# Nanobody mutations at a helix and strand of a HicB antitoxin

An isoleucine on a helix, flanked by methionines and histidines, marked the middle of the site on the target, a type II toxin-antitoxin system HicB family antitoxin from Peptostreptococcus. All structures and binding effects described here came from computation rather than experiment.

Target sequence: MLNTPYAIAIKEVEGKYHVHIPDFDIATQVDDVDQAIKMGKHMTQIMMAHYREEGKNLPEPFSTDIKVGDYDAVFSI

Starting nanobody: QVQLAESGGGLVQPGGSLRLSCSASGGTSLPDYMGWYRQAPGKQRELVASIFDINRVYTNYADSVKGRFTISRDNVEKRVYLEMNNLKPEDTAVYYCNAKDPDGEYWGQGTQVTVSS

Folding the sequences together gives this model.
């Protein structure tokens, strides 16, 4: 299964795209929506790899309650 | 397109220190993920240390180097470093700089580190 339980949330604010992954408490902003999508996937993959590299269990997701209405897009990989 | 170049390798006695440097060019900024991998003859390439710099800084180290090696980055000079202390013969390997960004993964050509009496 390629789908992960970790939400990638994107919101446009003042011409910038905020990318947030709540379960890892990481965020950034970029100027372009296509880059926001790519960055969200990249950030999620890197954080999952960091836990594996440390020999730690992935964090239990808590973002399953994210409401789509609070963001312009919410997805997972 | 990001290009990576390592330097700082060499021959050192056990217990010695070396500082590896990796310069990044061809991009506007240093990629958010930077890592050092190493490969000894006849062995698989392994992660040594990584640094992921986004809204916070995350570092990982192989168990075999924890407490002896330190990864750091300089976003202004577009460099990443590996400070290696208390070197052991088992640290002998070619050390590779690695970078990842949303568009791809990049590798340097490697620098030889040899720890021998």

Numbering is sequential along each chain and follows no antibody scheme. On the target, that isoleucine, I46, formed a hydrophobic patch with M43, M47 and I26 of the neighboring strand. K38 and H42 lay toward one end of the helix, and H50, E53 and E54 toward the other. Each trial mutated the template, the best nanobody up to that point.

## The helix face around I46

In trial 1, Y33I in CDR1 with D101N in CDR3 made the modelled interaction much weaker. Binder Y33 had rested against target I46, while D101 had only grazed target H42. The variant could not be placed reliably, and neither mutation could be blamed alone.

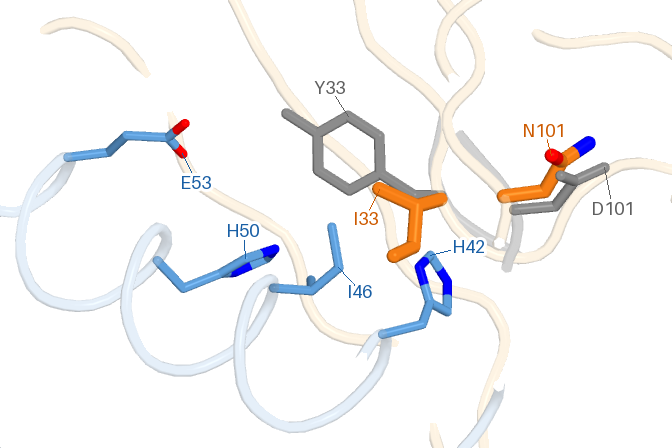
Y33I and D101N overlaid on the template's pose near target H42, I46, H50 and E53, with old side chains gray, new ones orange and target residues blue. Throughout, dashed lines are the polar contacts of just the one model drawn; a bond that most other predictions lack is treated as absent in the text.

Trial 2 paired D32N in CDR1 with F52I in CDR2 and was computed to be favorable. The isoleucine kept the phenylalanine's contacts with target I46 and M47 but exchanged M43 for H50. N32 still lay against target H42, without the aspartate's hydrogen bond, and binder S50 and N60 gained contacts with target E53. The smaller residue at 52 may have let CDR2 settle closer. Both mutations entered the template.

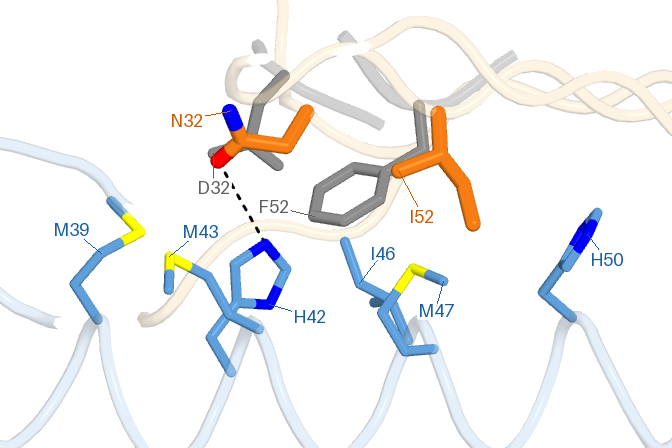
F52I and D32N beside target H42, M43, I46, M47 and H50.

With I52K in trial 3, the modelled interaction became far weaker. The lysine formed a salt bridge with target E53 but left M47, the nanobody shifted, and binder N55 came away from target I26 and A27. The ion pair probably could not repay the cost of putting a charge on a hydrophobic surface.

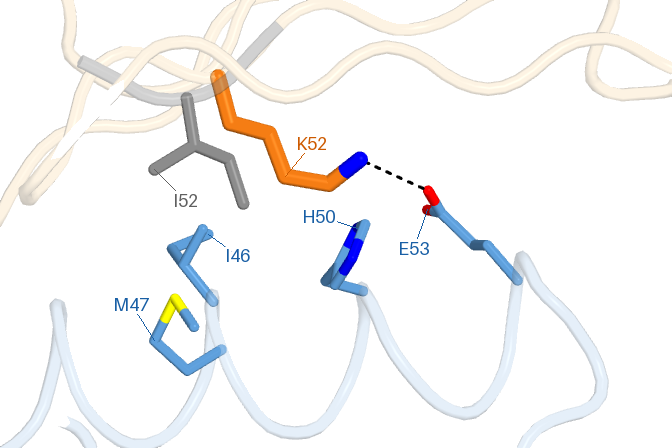
I52K among target I46, M47, H50 and E53.

D53Y in CDR2 and K100R in CDR3 strengthened the modelled interaction in trial 4, and both were carried forward. Binder position 53 had no lasting target contact before or after. R100 brushed target H42, as the lysine had, and also A49 and E53. These light contacts did not explain the gain, which may have been indirect: binder I54 now reached target I46 and M47, although N55 and R56 lost some contact with the strand.

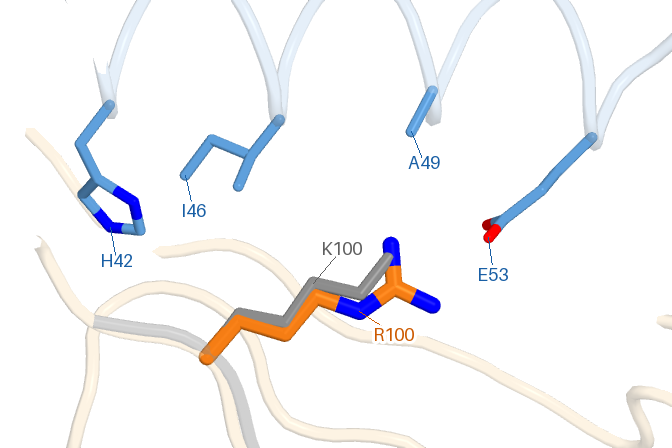
K100R near target H42, I46, A49 and E53.

Trial 5 restored starting residues through N32D and I52F, a reversal computed to be strongly unfavorable. Either residue at 32 hydrogen-bonded to target H42 in this background. Phenylalanine again touched target M43 instead of H50, and binder Y33 and S50 lost hydrogen bonds to target E53, though N60 gained one. This supported the N32 and I52 pair without separating their effects.

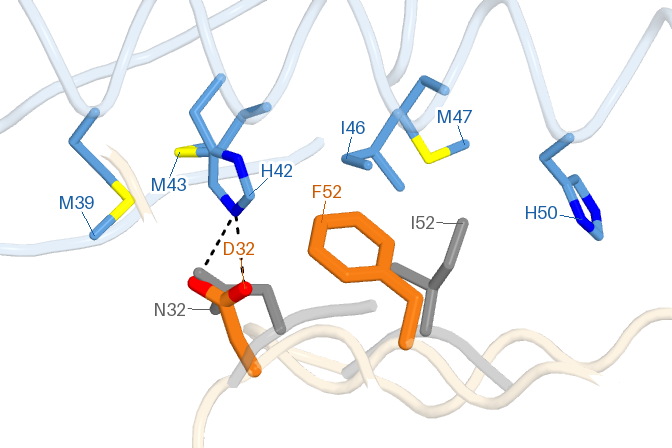
I52F and N32D beside target H42, M43, I46, M47 and H50.

Trial 6 combined Y33H with N55Y in CDR2, and the modelled interaction weakened sharply. Y33 had spanned target I46 and E53, hydrogen-bonding to the latter, whereas N55 had merely skimmed the strand. Histidine may have lacked the reach, but no dependable pose emerged to show this.

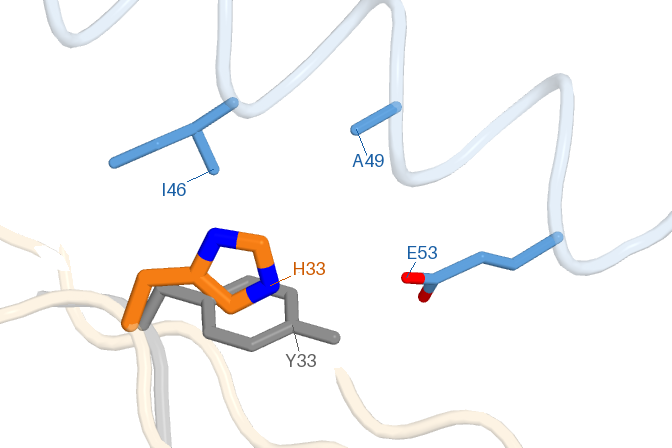
Y33H near target I46, A49 and E53.

Y33G with I52V, in trial 7, was computed to be unfavorable. Glycine gave up target E53 and scarcely met I46, while valine kept I46 but lost M47 and H50. The reduced packing apparently outweighed a new salt bridge from binder R100 to target E53.

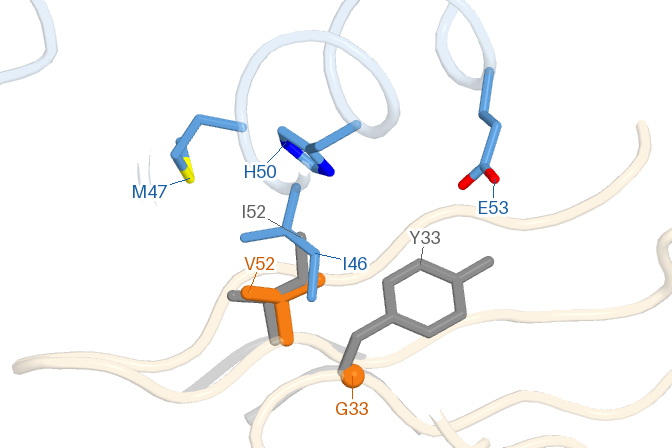
I52V and Y33G with target I46, M47, H50 and E53.

## The polar end of the helix and the adjoining patch

The CDR2 mutation S50K weakened the modelled interaction in trial 8. Serine had hydrogen-bonded to target E53; lysine made a salt bridge there and a hydrogen bond to target H50. However, binder Y33 lost its hold on E53, and N32 its hydrogen bond to target H42, suggesting that the long side chain displaced useful contacts.

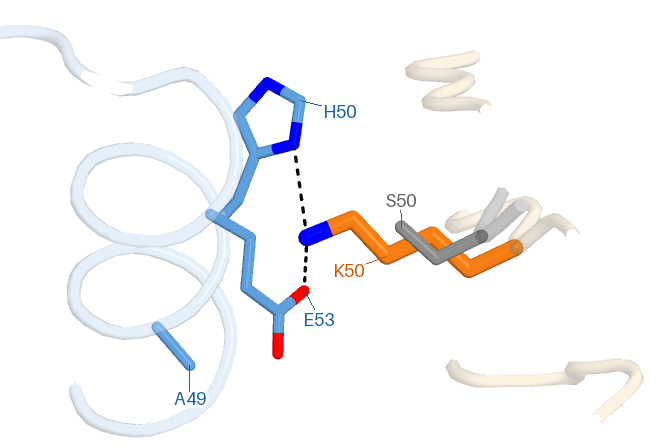
S50K near target A49, H50 and E53.

In trial 9, the CDR2 pair I54V and N55T was computed to be unfavorable. I54 had touched target I26, M43, I46 and M47, of which valine retained only M43. Threonine met target I26 and hydrogen-bonded to the A27 backbone, seemingly too little to replace that hydrophobic coverage.

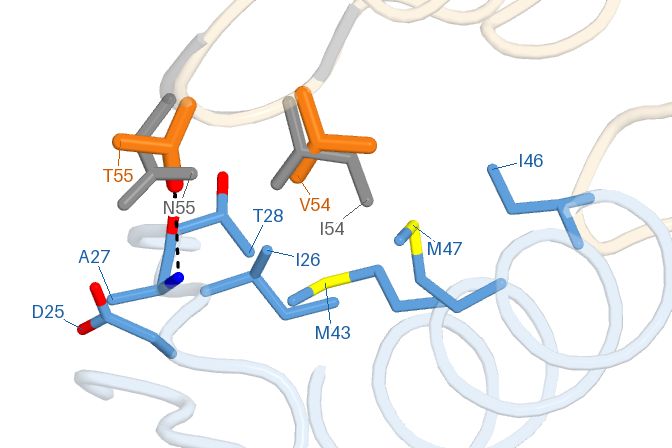
I54V and N55T with target I26, A27, M43, I46 and M47.

S50H left the modelled interaction essentially unchanged in trial 10, and the template kept serine. The new histidine preserved the hydrogen bond to target E53 and added one to the target's own H50. Binder Y33 and N60 lost packing against E53, so gains and losses may have cancelled.

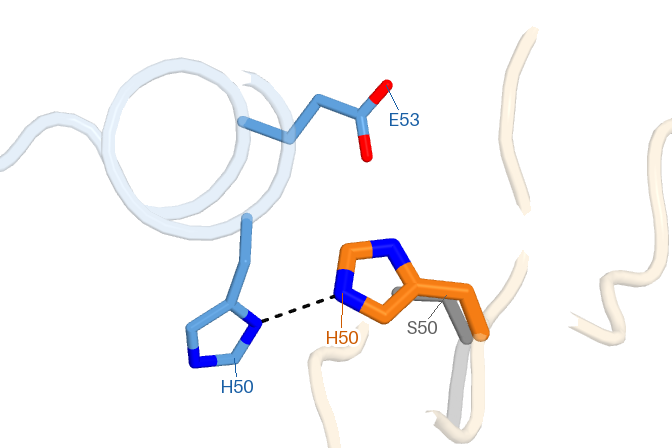
Binder S50H beside target H50 and E53.

Trial 11 introduced I52L, which was computed to be highly unfavorable. Isoleucine had fitted against target I46, M47 and H50, while the leucine variant found no reliable placement. Since the two are isomers, branching probably mattered here beyond hydrophobicity alone.

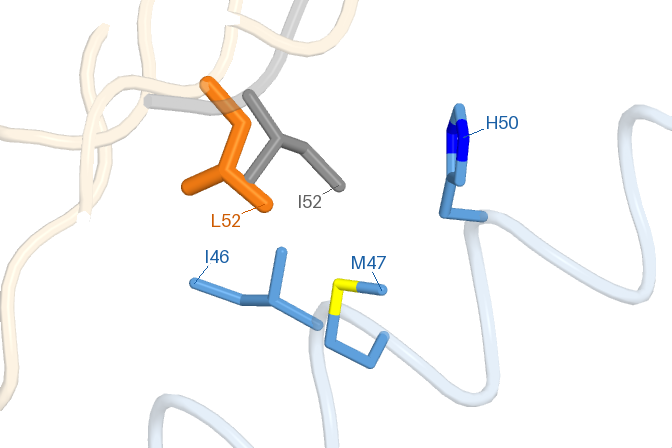
I52L with target I46, M47 and H50.

N32F with Y58I in CDR2 was computed to be roughly neutral in trial 12 and was not retained. F32 traded target H42 for T28, M39 and M43, a largely nonpolar surface suited to a ring. I58 kept the tyrosine's contacts with target M47 and H50 but lost I26. One mutation may have masked the other.

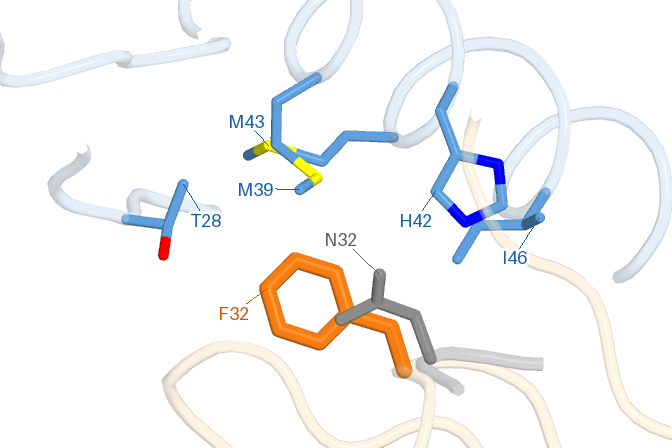
N32F near target T28, M39, H42 and M43.

## The K38 end of the helix and the strand edge

The modelled interaction grew much weaker with Y33R and the CDR3 mutation P102S in trial 13. They removed the aromatic ring lying on target I46 and E53 and the proline lying on K38, M39 and H42. Either loss could have been responsible, and the variant's pose was too uncertain to interpret.

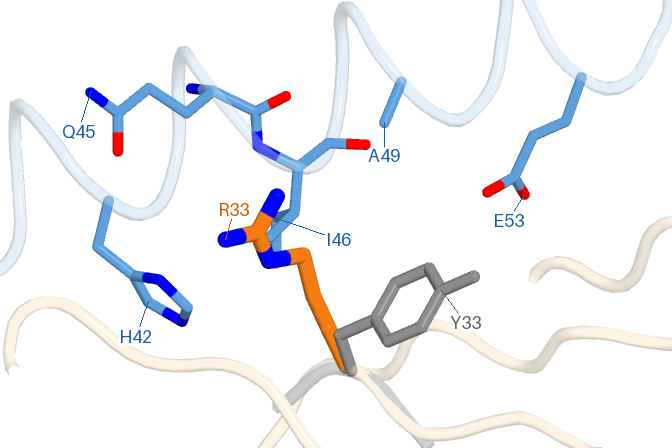
Y33R overlaid on the template's pose near target I46, A49 and E53.

Trial 14, I54L with N55W, was computed to be strongly unfavorable. Tryptophan turned a glancing contact into packing along target D25, I26 and A27, with a hydrogen bond to the D25 backbone. Leucine, however, lost target I26 and M47, and binder Y58 also left I26. Added strand contact apparently could not substitute for a well-filled patch.

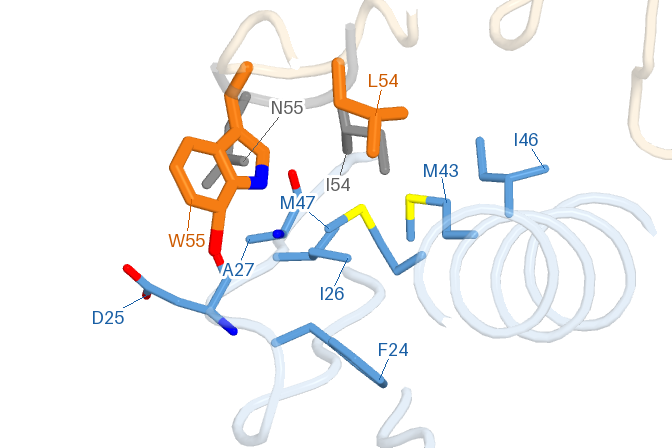
I54L and N55W with target D25, I26, A27, M43, I46 and M47.

In trial 15, N55S and P102W greatly weakened the modelled interaction. N55 had been only loosely engaged, whereas P102 had sat against target K38, M39 and H42. Tryptophan may have been too bulky there, but without a trustworthy pose the cause remained open.

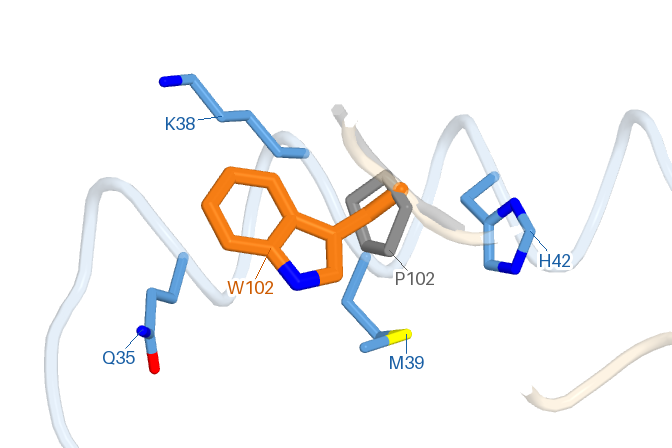
P102W near target Q35, K38, M39 and H42.

I54Y and the CDR3 mutation D103Q were together computed to be very unfavorable in trial 16. Tyrosine held target I26 and M43 but lost I46 and M47, and neutral glutamine gave up the salt bridge to target K38. Binder N32 also left target H42, although N55 gained hydrogen bonds to target A27. Both poorer packing and the lost charge may have contributed.

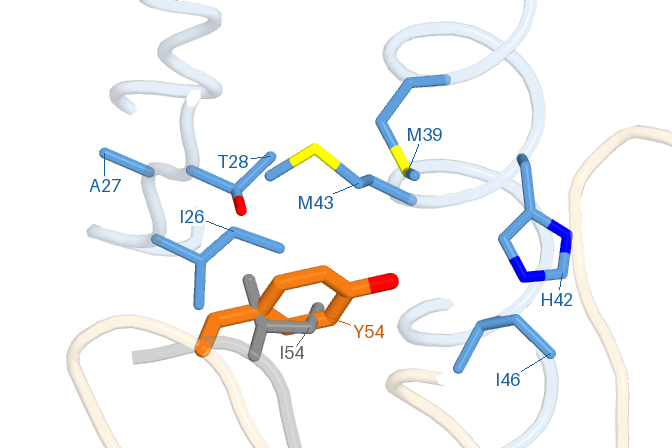
I54Y among target I26, A27, H42, M43 and I46.

Y58F made the modelled interaction stronger in trial 17 and joined the template. The ring touched target I26, M47 and H50 as before, while binder N55 and R56 regained hydrogen bonds to the target backbone at A27 and F24, respectively. Removing the hydroxyl plausibly suited the nonpolar surroundings and let CDR2 sit better along the strand.

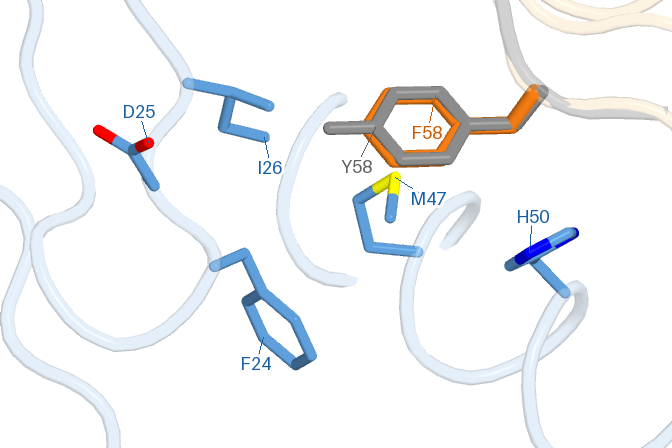
Y58F beside target F24, I26, M47 and H50.

In trial 18, P102D was computed to be severely unfavorable. Proline had nestled against target K38, M39 and H42, and the aspartate variant had no credible pose. Despite the nearby lysine, this spot appeared to prefer nonpolar contact to a carboxylate.

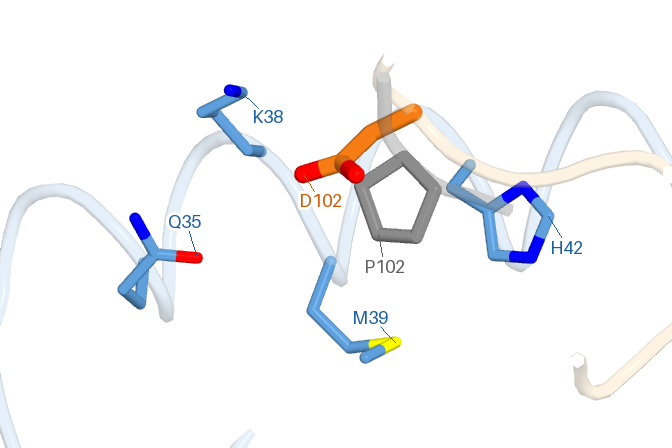
P102D overlaid on the template's pose near target Q35, K38, M39 and H42.

P102M, in trial 19, made little difference to the modelled interaction and was not adopted. Methionine preserved the contacts with target K38, M39 and H42 and added Q35. A well-fitting nonpolar side chain therefore seemed sufficient, even without proline's rigidity.

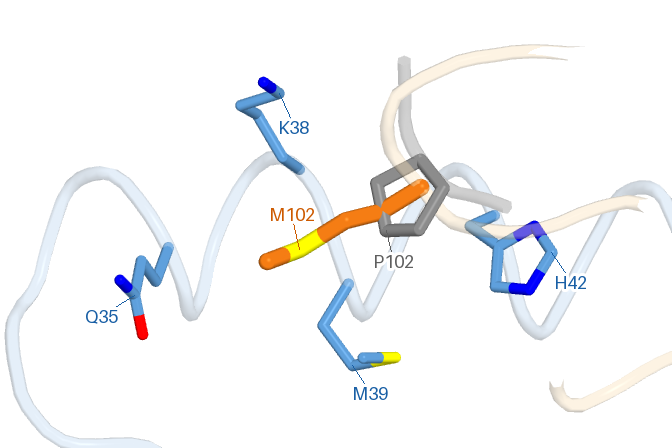
P102M with target Q35, K38, M39 and H42.

## The whole interface

The best design came from trial 17 and carried D32N, F52I, D53Y, Y58F and K100R. Its modelled interaction was much stronger than the starting nanobody's, and its interface was predicted with moderate confidence.

Final nanobody: QVQLAESGGGLVQPGGSLRLSCSASGGTSLPNYMGWYRQAPGKQRELVASIIYINRVFTNYADSVKGRFTISRDNVEKRVYLEMNNLKPEDTAVYYCNARDPDGEYWGQGTQVTVSS

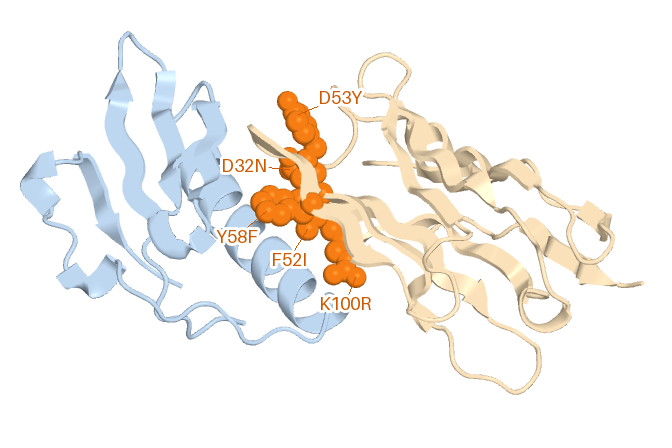
The final complex, with the target pale blue, the nanobody pale orange and side chains that differ from the start as orange spheres.

The predictions favored closely fitted hydrophobic side chains over target I26, M43, I46 and M47: isoleucine at binder positions 52 and 54, and phenylalanine at 58. Tyrosine at 33 linked target I46 to E53, and proline or methionine at 102 covered the K38 end of the helix. Around this core, the preferred design placed N32 at target H42, S50 and R100 at E53, N60 at H50, N55 and R56 along the strand, and D103 opposite K38. Support for individual residues was firmest at binder positions 50, 52, 58 and 102, which were mutated singly.

The predictions disfavored lysine at binder positions 50 and 52, leucine at 52, aspartate at 102, and every combination that replaced Y33 or I54. Overall, they favored preserving the hydrophobic fit over adding a salt bridge or strand contact at its expense.